# Fitting a minibinder to an RNA polymerase sigma factor

A tryptophan, the bulkiest of the standard side chains, sits on a helix of our target, an RNA polymerase sigma factor. It belongs to a binding surface that mixes aromatic rings, leucines and arginines. Facing it is a 64-residue minibinder with three helices.

Target sequence: MNAPLTDDDAALLRRYRRGDAAAFNALYQRHRPGLFRFLLGLCGDHALAEEVFQETWMSLIRSQSEQREAVLFKTWLYQIARNRLIDHWRKTGRHQAGHDEYDEGQHAQADPRPGPEQQWSLSRDSERLQAALADLPEDQREVFLLRAHGDLELNEIAELTRTPAETVKSRLRYALQKLRRLLATEELSA

Starting binder: GMSLKETIDDIRTGKGGGMSDEELSLEFVKDFLRFLVEDEEDDDDVTPEEQEFLERFRQFLAAH

Backbone model:
């Protein structure tokens, strides 16, 4: 129940810095799935996500003295990962995001839809969700992924992204509304 | 015991979480939908379209 494997992140990191390599493995195993999902959801490129994932963990291994004691390990981990992904975008011309300013020949006409005819399946839901995530503006997608996969609270996301907490809240709400609208226009019937 | 070298090797050869991309997507959708249902306790913030979606979603979960 309160075995050493359940130590909080700060305690595990302190054990690692005192020479306990198993404590670092515990941190890695605890956080690796959420971190990878965050990176993949944010960039949409499996090879880039793998590269940044590895670089992030290697950066932590090489860091001997950089943790701020007032910052949760998760916040620090996701900050490193985010910064490395941004650096990769900057070095490759940052066109991987694809939504800095897209032309919007928007046609505000709305056909009143008489009824939904599409049928949902689990694999189709997953594909549609991934497509909806890709259509979100990057800052909304990032906030959503930090909350959903990083399990960071709104104030932690605000600190990580250097964004006011009210803006983080509205970005999350807007992302959720778009995703709900996608799912509401599709049939969820058997 | 588990050495740092073994952890580094796993970092370099692991597939990010040990789950397939399809399993990650399915579990993500399920968790996301549960999050939407559980987080919608305040009716002031819910549009009529979202209310209808939540009701249909609850029916879907009860059927499956």
């Amino acid at each position: 129940m309160n075995a050493p494997l359940t130590d909080d992140d700060a305690a595990l990191l302190r054990r690692y810095r005192r020479g306990d390599a198993a404590a670092f493995n515990a941190l890695y195993q605890r956080h690796r799935p959420g971190l990878f999902r965050f990176l993949l959801g944010l960039c949409g490129d499996h090879a880039l996500a793998e590269e940044v994932f590895q670089e992030t963990w290697m950066s932590l291994i090489r860091s001997q003295s950089e943790q701020r004691e007032a910052v949760l390990f998760k916040t620090w981990l996701y900050q490193i990962a985010r910064n490395r992904l941004i650096d990769h975008w900057r070095k490759t011309g940052r066109h991987q995001a694809g939504h800095d300013e897209y032309d919007e020949g928007q046609h505000a006409q709305a056909d009143p839809r008489p009824g939904p005819e599409q049928q949902w399946s689990l694999s189709r839901d997953s594909e549609r969700l991934q497509a909806a995530l890709a259509d979100l503006p990057e800052d909304q997608r990032e906030v959503f992924l930090l909350r959903a996969h990083g399990d960071l609270e709104l104030n932690e996301i605000a600190e990580l992204t250097r964004t006011p907490a009210e803006t983080v809240k509205s970005r999350l709400r807007y992302a959720l509304q778009k995703l709900r609208r996608l799912l509401a226009t599709e049939e969820l019937s058997a | 015991g588990m050495s740092l070298k073994e952890t580094i090797d796993d970092i370099r050869t692991g597939k990010g979480g040990g789950m397939s991309d399809e399993e990650l997507s399915l579990e993500f959708v399920k968790d996301f939908l549960r999050f939407l249902v559980e987080d919608e306790e305040d009716d002031d913030d819910v549009t009529p379209e979202e209310q209808e979606f939540l009701e249909r979603f609850r029916q879907f979960l009860a059927a499956h």

Each candidate is compared with the parent sequence, meaning the best design so far. Every structure here, and every gain, loss or tie, is a computational estimate rather than a measurement.

## Helices 1 and 2 and their connecting loop

Problem: Binder Phe28, in helix 2, rests against target Leu129, Leu133 and His149. Does the binder attach better after p.Phe28Val?

Solution: No, it is predicted to attach about as before, so the parent sequence stays. Valine reaches only Leu129, suggesting that the ring's wider reach adds little.

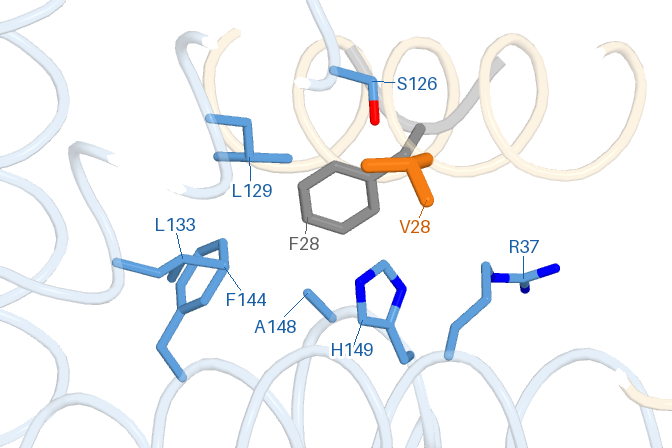
The p.Phe28Val site with target Leu129, Leu133 and His149; close-ups show the old side chain in gray, the new in orange and target residues in blue. These views use one predicted model apiece and draw its polar contacts as dashes; the text follows the consensus of the predictions, so the two can differ.

Problem: In binder helix 1, Asp10 hydrogen-bonds to target Tyr28, while Ile11 nestles against target Tyr28, Gln54 and Trp57. Is p.Asp10Phe/p.Ile11Gln a better binder?

Solution: No, it is a poorer binder in the prediction and is dropped. Its placement is too uncertain to read contacts from. Losing a hydrogen bond or putting a polar amide against aromatic rings could each be costly.

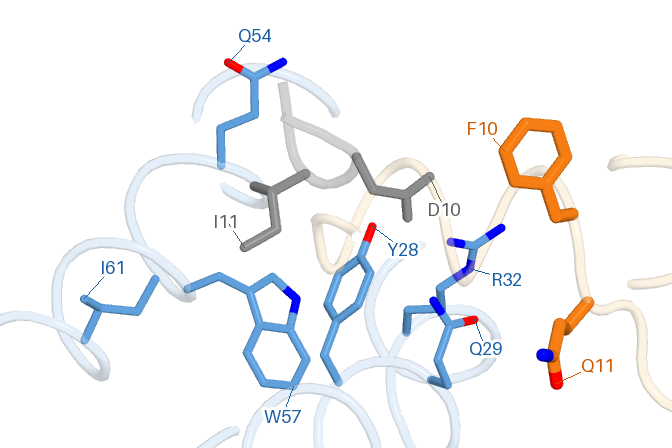
The p.Asp10Phe/p.Ile11Gln candidate laid onto the parent's pose, with target Tyr28, Gln54 and Trp57.

Problem: Binder Asp31, in helix 2, has no steady partner on the target. Would p.Asp31His raise or lower binding?

Solution: It is expected to raise it, and His31 joins the parent sequence. The ring lies against target Arg37, plausibly supplying surface that the short aspartate lacks. Elsewhere, binder Met19 meets target Pro33, while binder Glu40 loses its salt bridge to target Arg180.

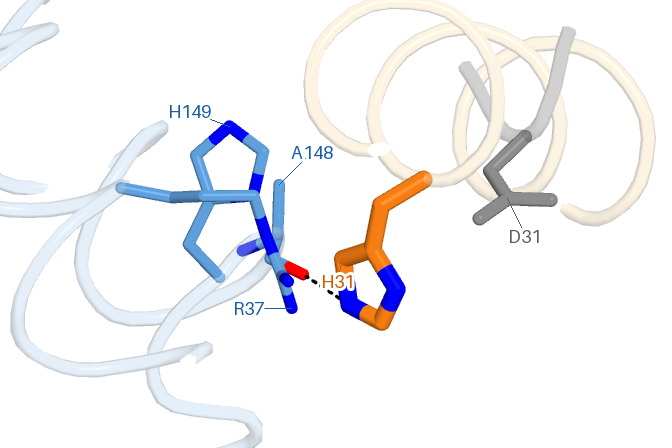
The p.Asp31His site with target Arg37, Ala148 and His149.

Problem: Binder Ser25, in helix 2, only grazes target Leu122 and Ser126. Does p.Ser25Val help or hurt?

Solution: Neither, by the computed estimate, so serine stays. Valine settles against Leu122, but binder Phe28 loses touch with target Leu133, which may cancel the gain.

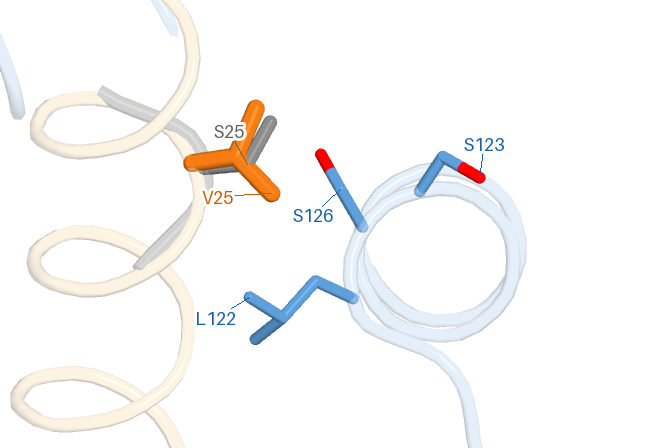
The p.Ser25Val site with target Leu122, Ser123 and Ser126.

Problem: Binder Lys15, in the loop after helix 1, scarcely reaches target Glu50. Does p.Lys15Tyr leave binding intact?

Solution: Yes, predicted binding is essentially untouched, and lysine stays. Tyrosine contacts target Arg32, Pro33, Phe36 and Phe53, with a backbone hydrogen bond to Glu50. However, binder Gly17 and Met19 lose their holds on Arg32 and Pro33, so the loop may simply be trading contacts.

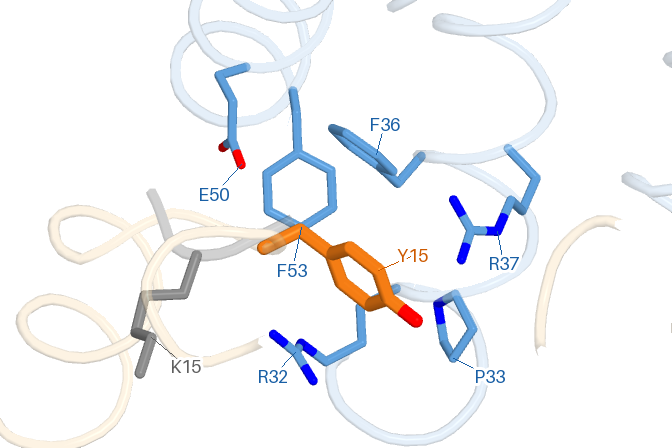
The p.Lys15Tyr site with target Arg32, Pro33, Phe36 and Phe53.

Problem: Binder Phe28 now touches target Arg37 and Gly41 as well as Leu129, Leu133 and His149. Can we make p.Phe28Ile without losing binding?

Solution: Yes, modelled binding holds steady, though the substitution is not kept. Isoleucine retains only Arg37. As with valine, a smaller hydrophobic side chain seems sufficient.

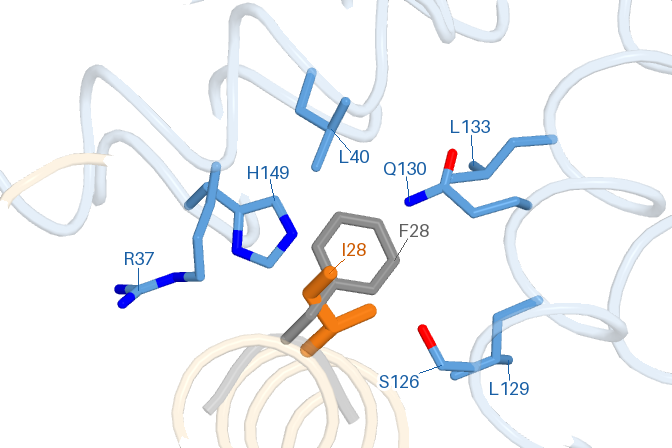
The p.Phe28Ile site with target Arg37, Leu129, Leu133 and His149.

## Helix 3, the loop and the aromatic patch

Problem: Binder Phe53, in helix 3, leans on target Leu183 and Ala184. Does the binder attach better after p.Phe53Leu?

Solution: Yes, it is predicted to attach far better, and Leu53 is carried forward. Leucine keeps the same partners, and binder Phe57 now also reaches Leu183. Removing the rigid ring may let the helix seat more comfortably, although the contacts hardly explain so large a gain.

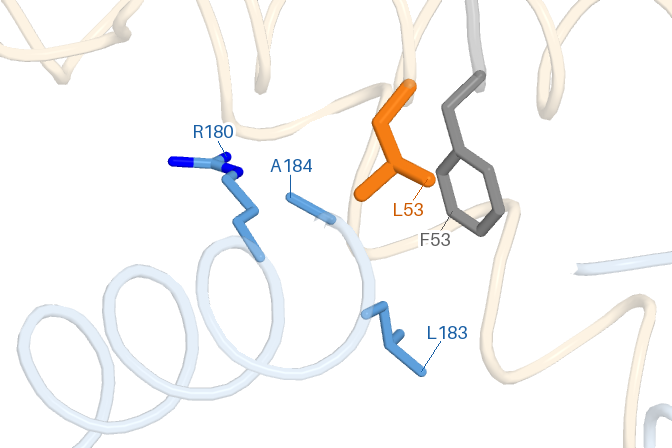
The p.Phe53Leu site with target Arg180, Leu183 and Ala184.

Problem: Gly16, in the binder's loop, makes backbone hydrogen bonds to target Arg32 and Glu50. Is p.Gly16Asn a better binder than the parent sequence?

Solution: Yes, it is computed to be better, and is adopted. Asparagine keeps the backbone bond to Glu50, gives up Arg32 and hydrogen-bonds to target His46. Its amide probably offers a polar anchor that glycine cannot.

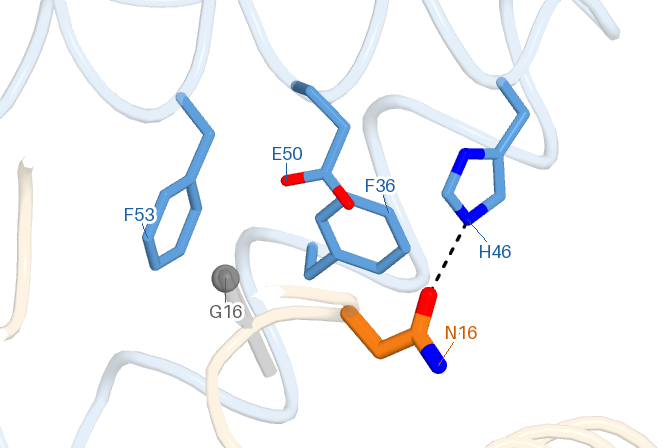
The p.Gly16Asn site with target His46 and Glu50.

Problem: Binder Ile11 still sits against target Tyr28, Gln54 and Trp57, while binder Phe60, in helix 3, touches target Leu122. Would p.Ile11Leu/p.Phe60Met raise or lower binding?

Solution: It is expected to lower it, so neither substitution is kept. Leucine adds target Phe53 and Met58 to its partners, but methionine merely brushes target Asp125, and binder Asp10 loses its packing against Tyr28. Either altered shape at position 11 or the missing ring at 60 could be responsible.

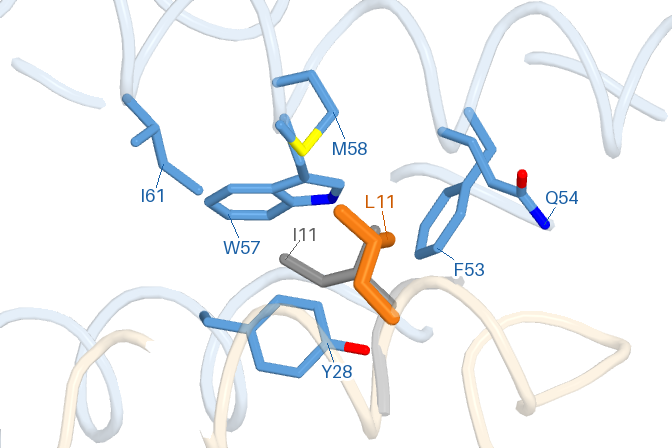
The p.Ile11Leu site with target Tyr28, Gln54, Trp57 and Met58.

## Helix 2 and the amino-terminal end

Problem: In binder helix 2, Val29 contacts target Asp125, Ser126 and Leu129, while Glu40 has no stable target partner. Does p.Val29Thr/p.Glu40Ser help or hurt?

Solution: It helps predicted binding, and both substitutions enter the parent sequence. Threonine keeps Leu129, and serine hydrogen-bonds to target Arg180, which also gains salt bridges from binder Asp43 and Glu50. A short serine may leave room for this network, but neither substitution is tested alone.

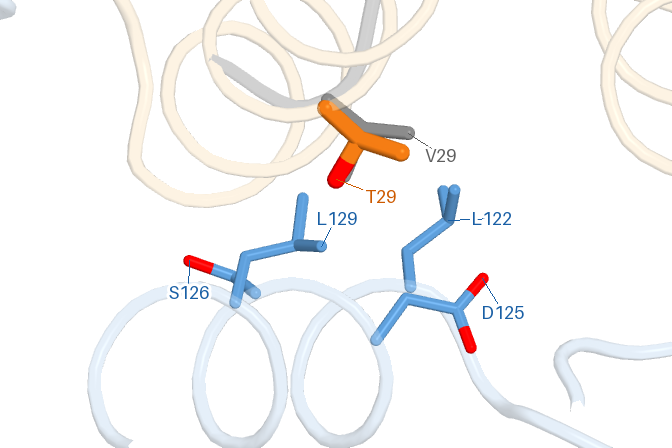
The p.Val29Thr site with target Asp125, Ser126 and Leu129.

Problem: Binder Leu33, in helix 2, lies against target Leu188. Does p.Leu33Tyr leave binding intact?

Solution: Yes, modelled binding is essentially unchanged, and leucine stays. Tyrosine meets target Leu129 instead, apparently an even exchange of hydrophobic partners.

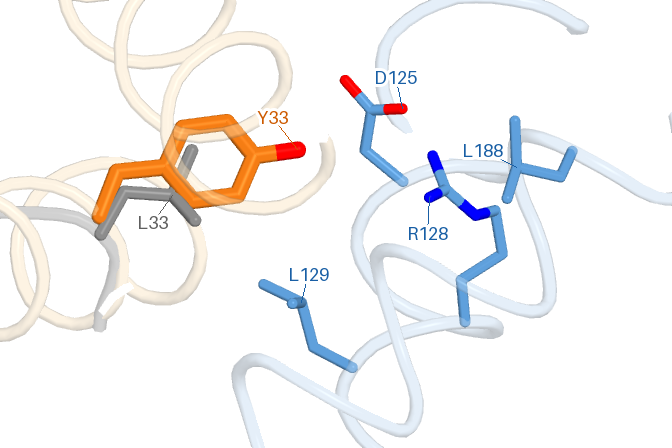
The p.Leu33Tyr site with target Leu129 and Leu188.

Problem: Binder Met2, ahead of helix 1, touches target Asn25. Can we make p.Met2Leu without losing binding?

Solution: Yes, binding is expected to hold steady, and the parent sequence stands. Leucine only skims target Ala21, Ala22 and Asn25, so this terminal contact probably contributes little.

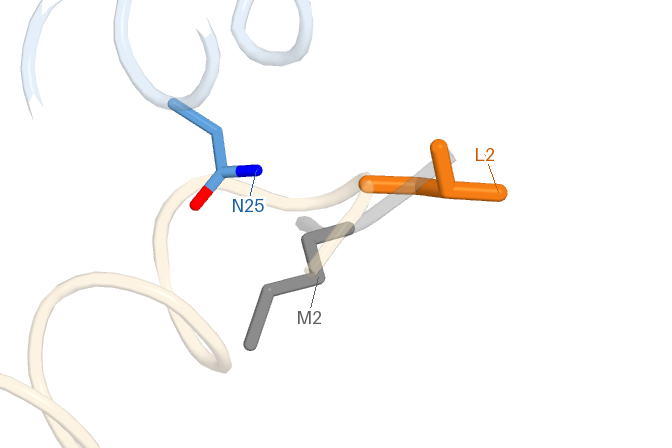
The p.Met2Leu site with target Asn25.

Problem: Binder Asp10 rests on and hydrogen-bonds to target Tyr28, and now forms a salt bridge with target Arg32. Does the binder attach better after p.Asp10Glu?

Solution: No, predicted attachment is about as before, so aspartate remains. The longer glutamate still lies against Tyr28 but hydrogen-bonds to target Gln29, which may offset the polar links it loses.

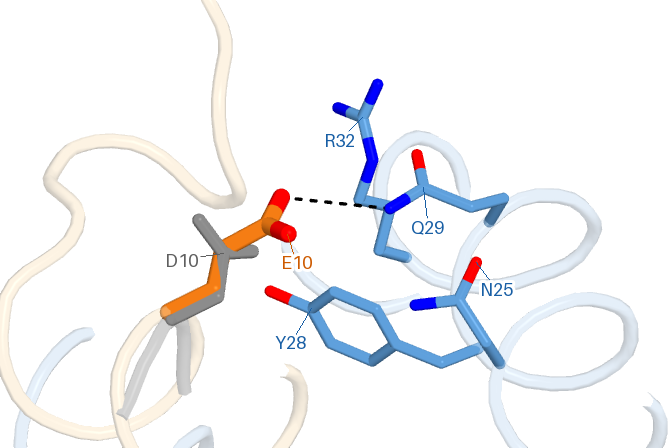
The p.Asp10Glu site with target Tyr28, Gln29 and Arg32.

## Aromatic side chains and polar contacts

Problem: Binder Phe32, in helix 2, sits among target Leu129, Leu133, Phe144, Leu179 and Leu183. Binder Phe57, in helix 3, touches target Leu183 and Leu188. Is p.Phe32Asn/p.Phe57Lys a better binder?

Solution: No, it is computed to be poorer and is set aside. Asparagine keeps Leu129 and Phe144 and hydrogen-bonds to target His149, while lysine forms salt bridges with target Asp125 and Glu187. These polar links probably fail to repay the lost hydrophobic burial, though each substitution's share is unknown.

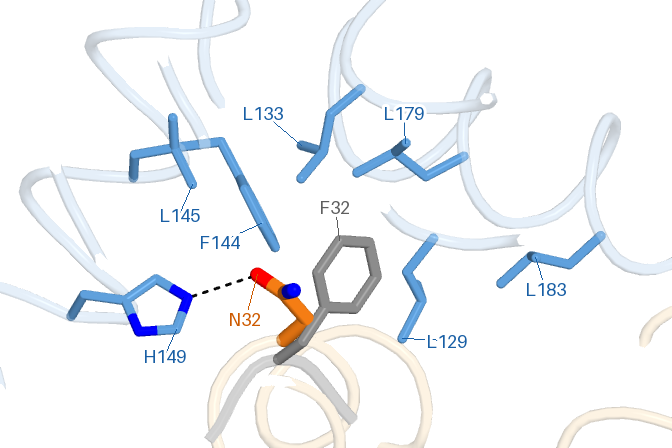
The p.Phe32Asn site with target Leu129, Phe144, His149 and Leu179.

Problem: Binder Phe35, in helix 2, contacts target Phe144, Arg147, Ala148, Leu172 and Leu176. Would p.Phe35Ala raise or lower binding?

Solution: It is predicted to raise it, and Ala35 is kept. Alanine touches only Phe144 and Ala148, but binder Leu36 now reaches Phe144, binder Glu27 meets target Arg37, and binder Asp44 forms a salt bridge with target Arg173. The bulky ring may prevent a closer overall fit.

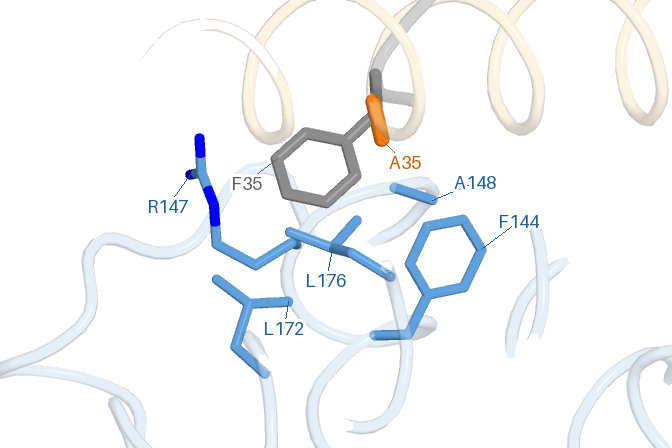
The p.Phe35Ala site with target Phe144, Arg147, Ala148 and Leu176.

Problem: Binder Asn16 hydrogen-bonds to target His46 and, through the backbone, Glu50. Binder His31 lies against target Arg37 and hydrogen-bonds to it. Does p.Asn16Val/p.His31Tyr help or hurt?

Solution: It hurts predicted binding badly, and the parent sequence stands. Valine shifts to target Phe36 and Phe53, with a backbone bond to target Arg32, while tyrosine touches Arg37 without the hydrogen bond. The salt bridge from binder Asp44 also disappears. Lost polar anchoring is a likely cause, but it cannot be assigned to either position alone.

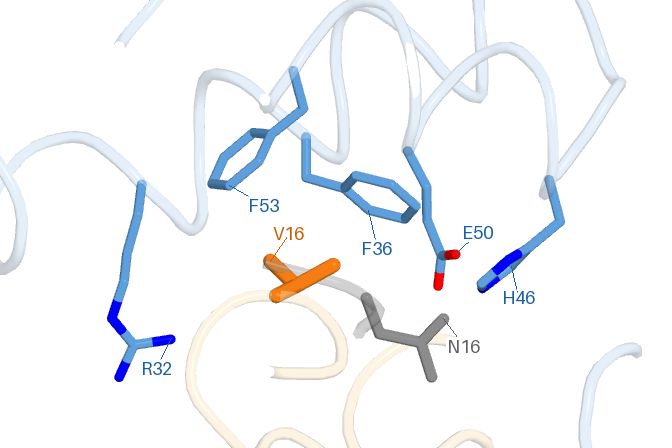
The p.Asn16Val site with target Phe36, His46, Glu50 and Phe53.

## The whole interface

The best design carries p.Gly16Asn/p.Val29Thr/p.Asp31His/p.Phe35Ala/p.Glu40Ser/p.Phe53Leu and is predicted to bind far better than the start.

Final binder: GMSLKETIDDIRTGKNGGMSDEELSLEFTKHFLRALVEDSEDDDDVTPEEQELLERFRQFLAAH

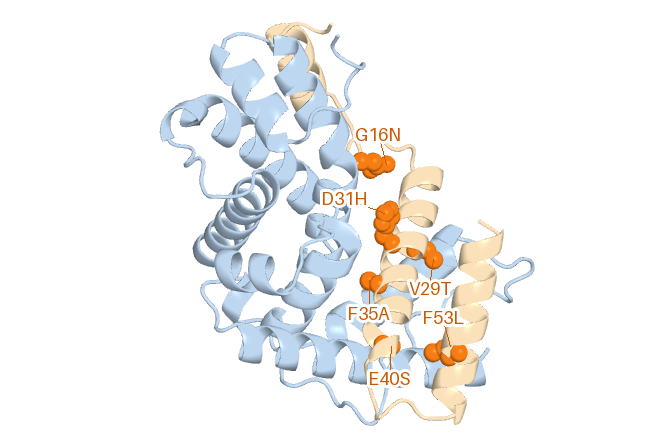
The final complex, with the target in pale blue, the binder in pale orange and side chains that differ from the start as orange spheres.

The predictions favor hydrophobic anchors: binder Ile11 against target Tyr28 and Trp57, binder Phe32 among the target's leucines and Phe144, and binder Leu53 and Phe57 on target Leu183. Candidates that make positions 11, 32 or 57 polar fare worse, though always with paired substitutions.

Around these anchors, they favor hydrogen-bonding side chains: binder Asn16, His31 and Ser40 face target His46, Arg37 and Arg180 respectively, with Ser40 tested only alongside Thr29. Acidic binder residues complement target Arg173 and Arg180. Replacing Asn16 and His31 together with more hydrophobic residues is best avoided.

The predictions also discourage bulk for its own sake. Alanine at binder position 35 and leucine at 53 both outrank phenylalanine, while positions 2, 15, 25, 28 and 33 tolerate the alternatives tried, and position 10 accepts either acid.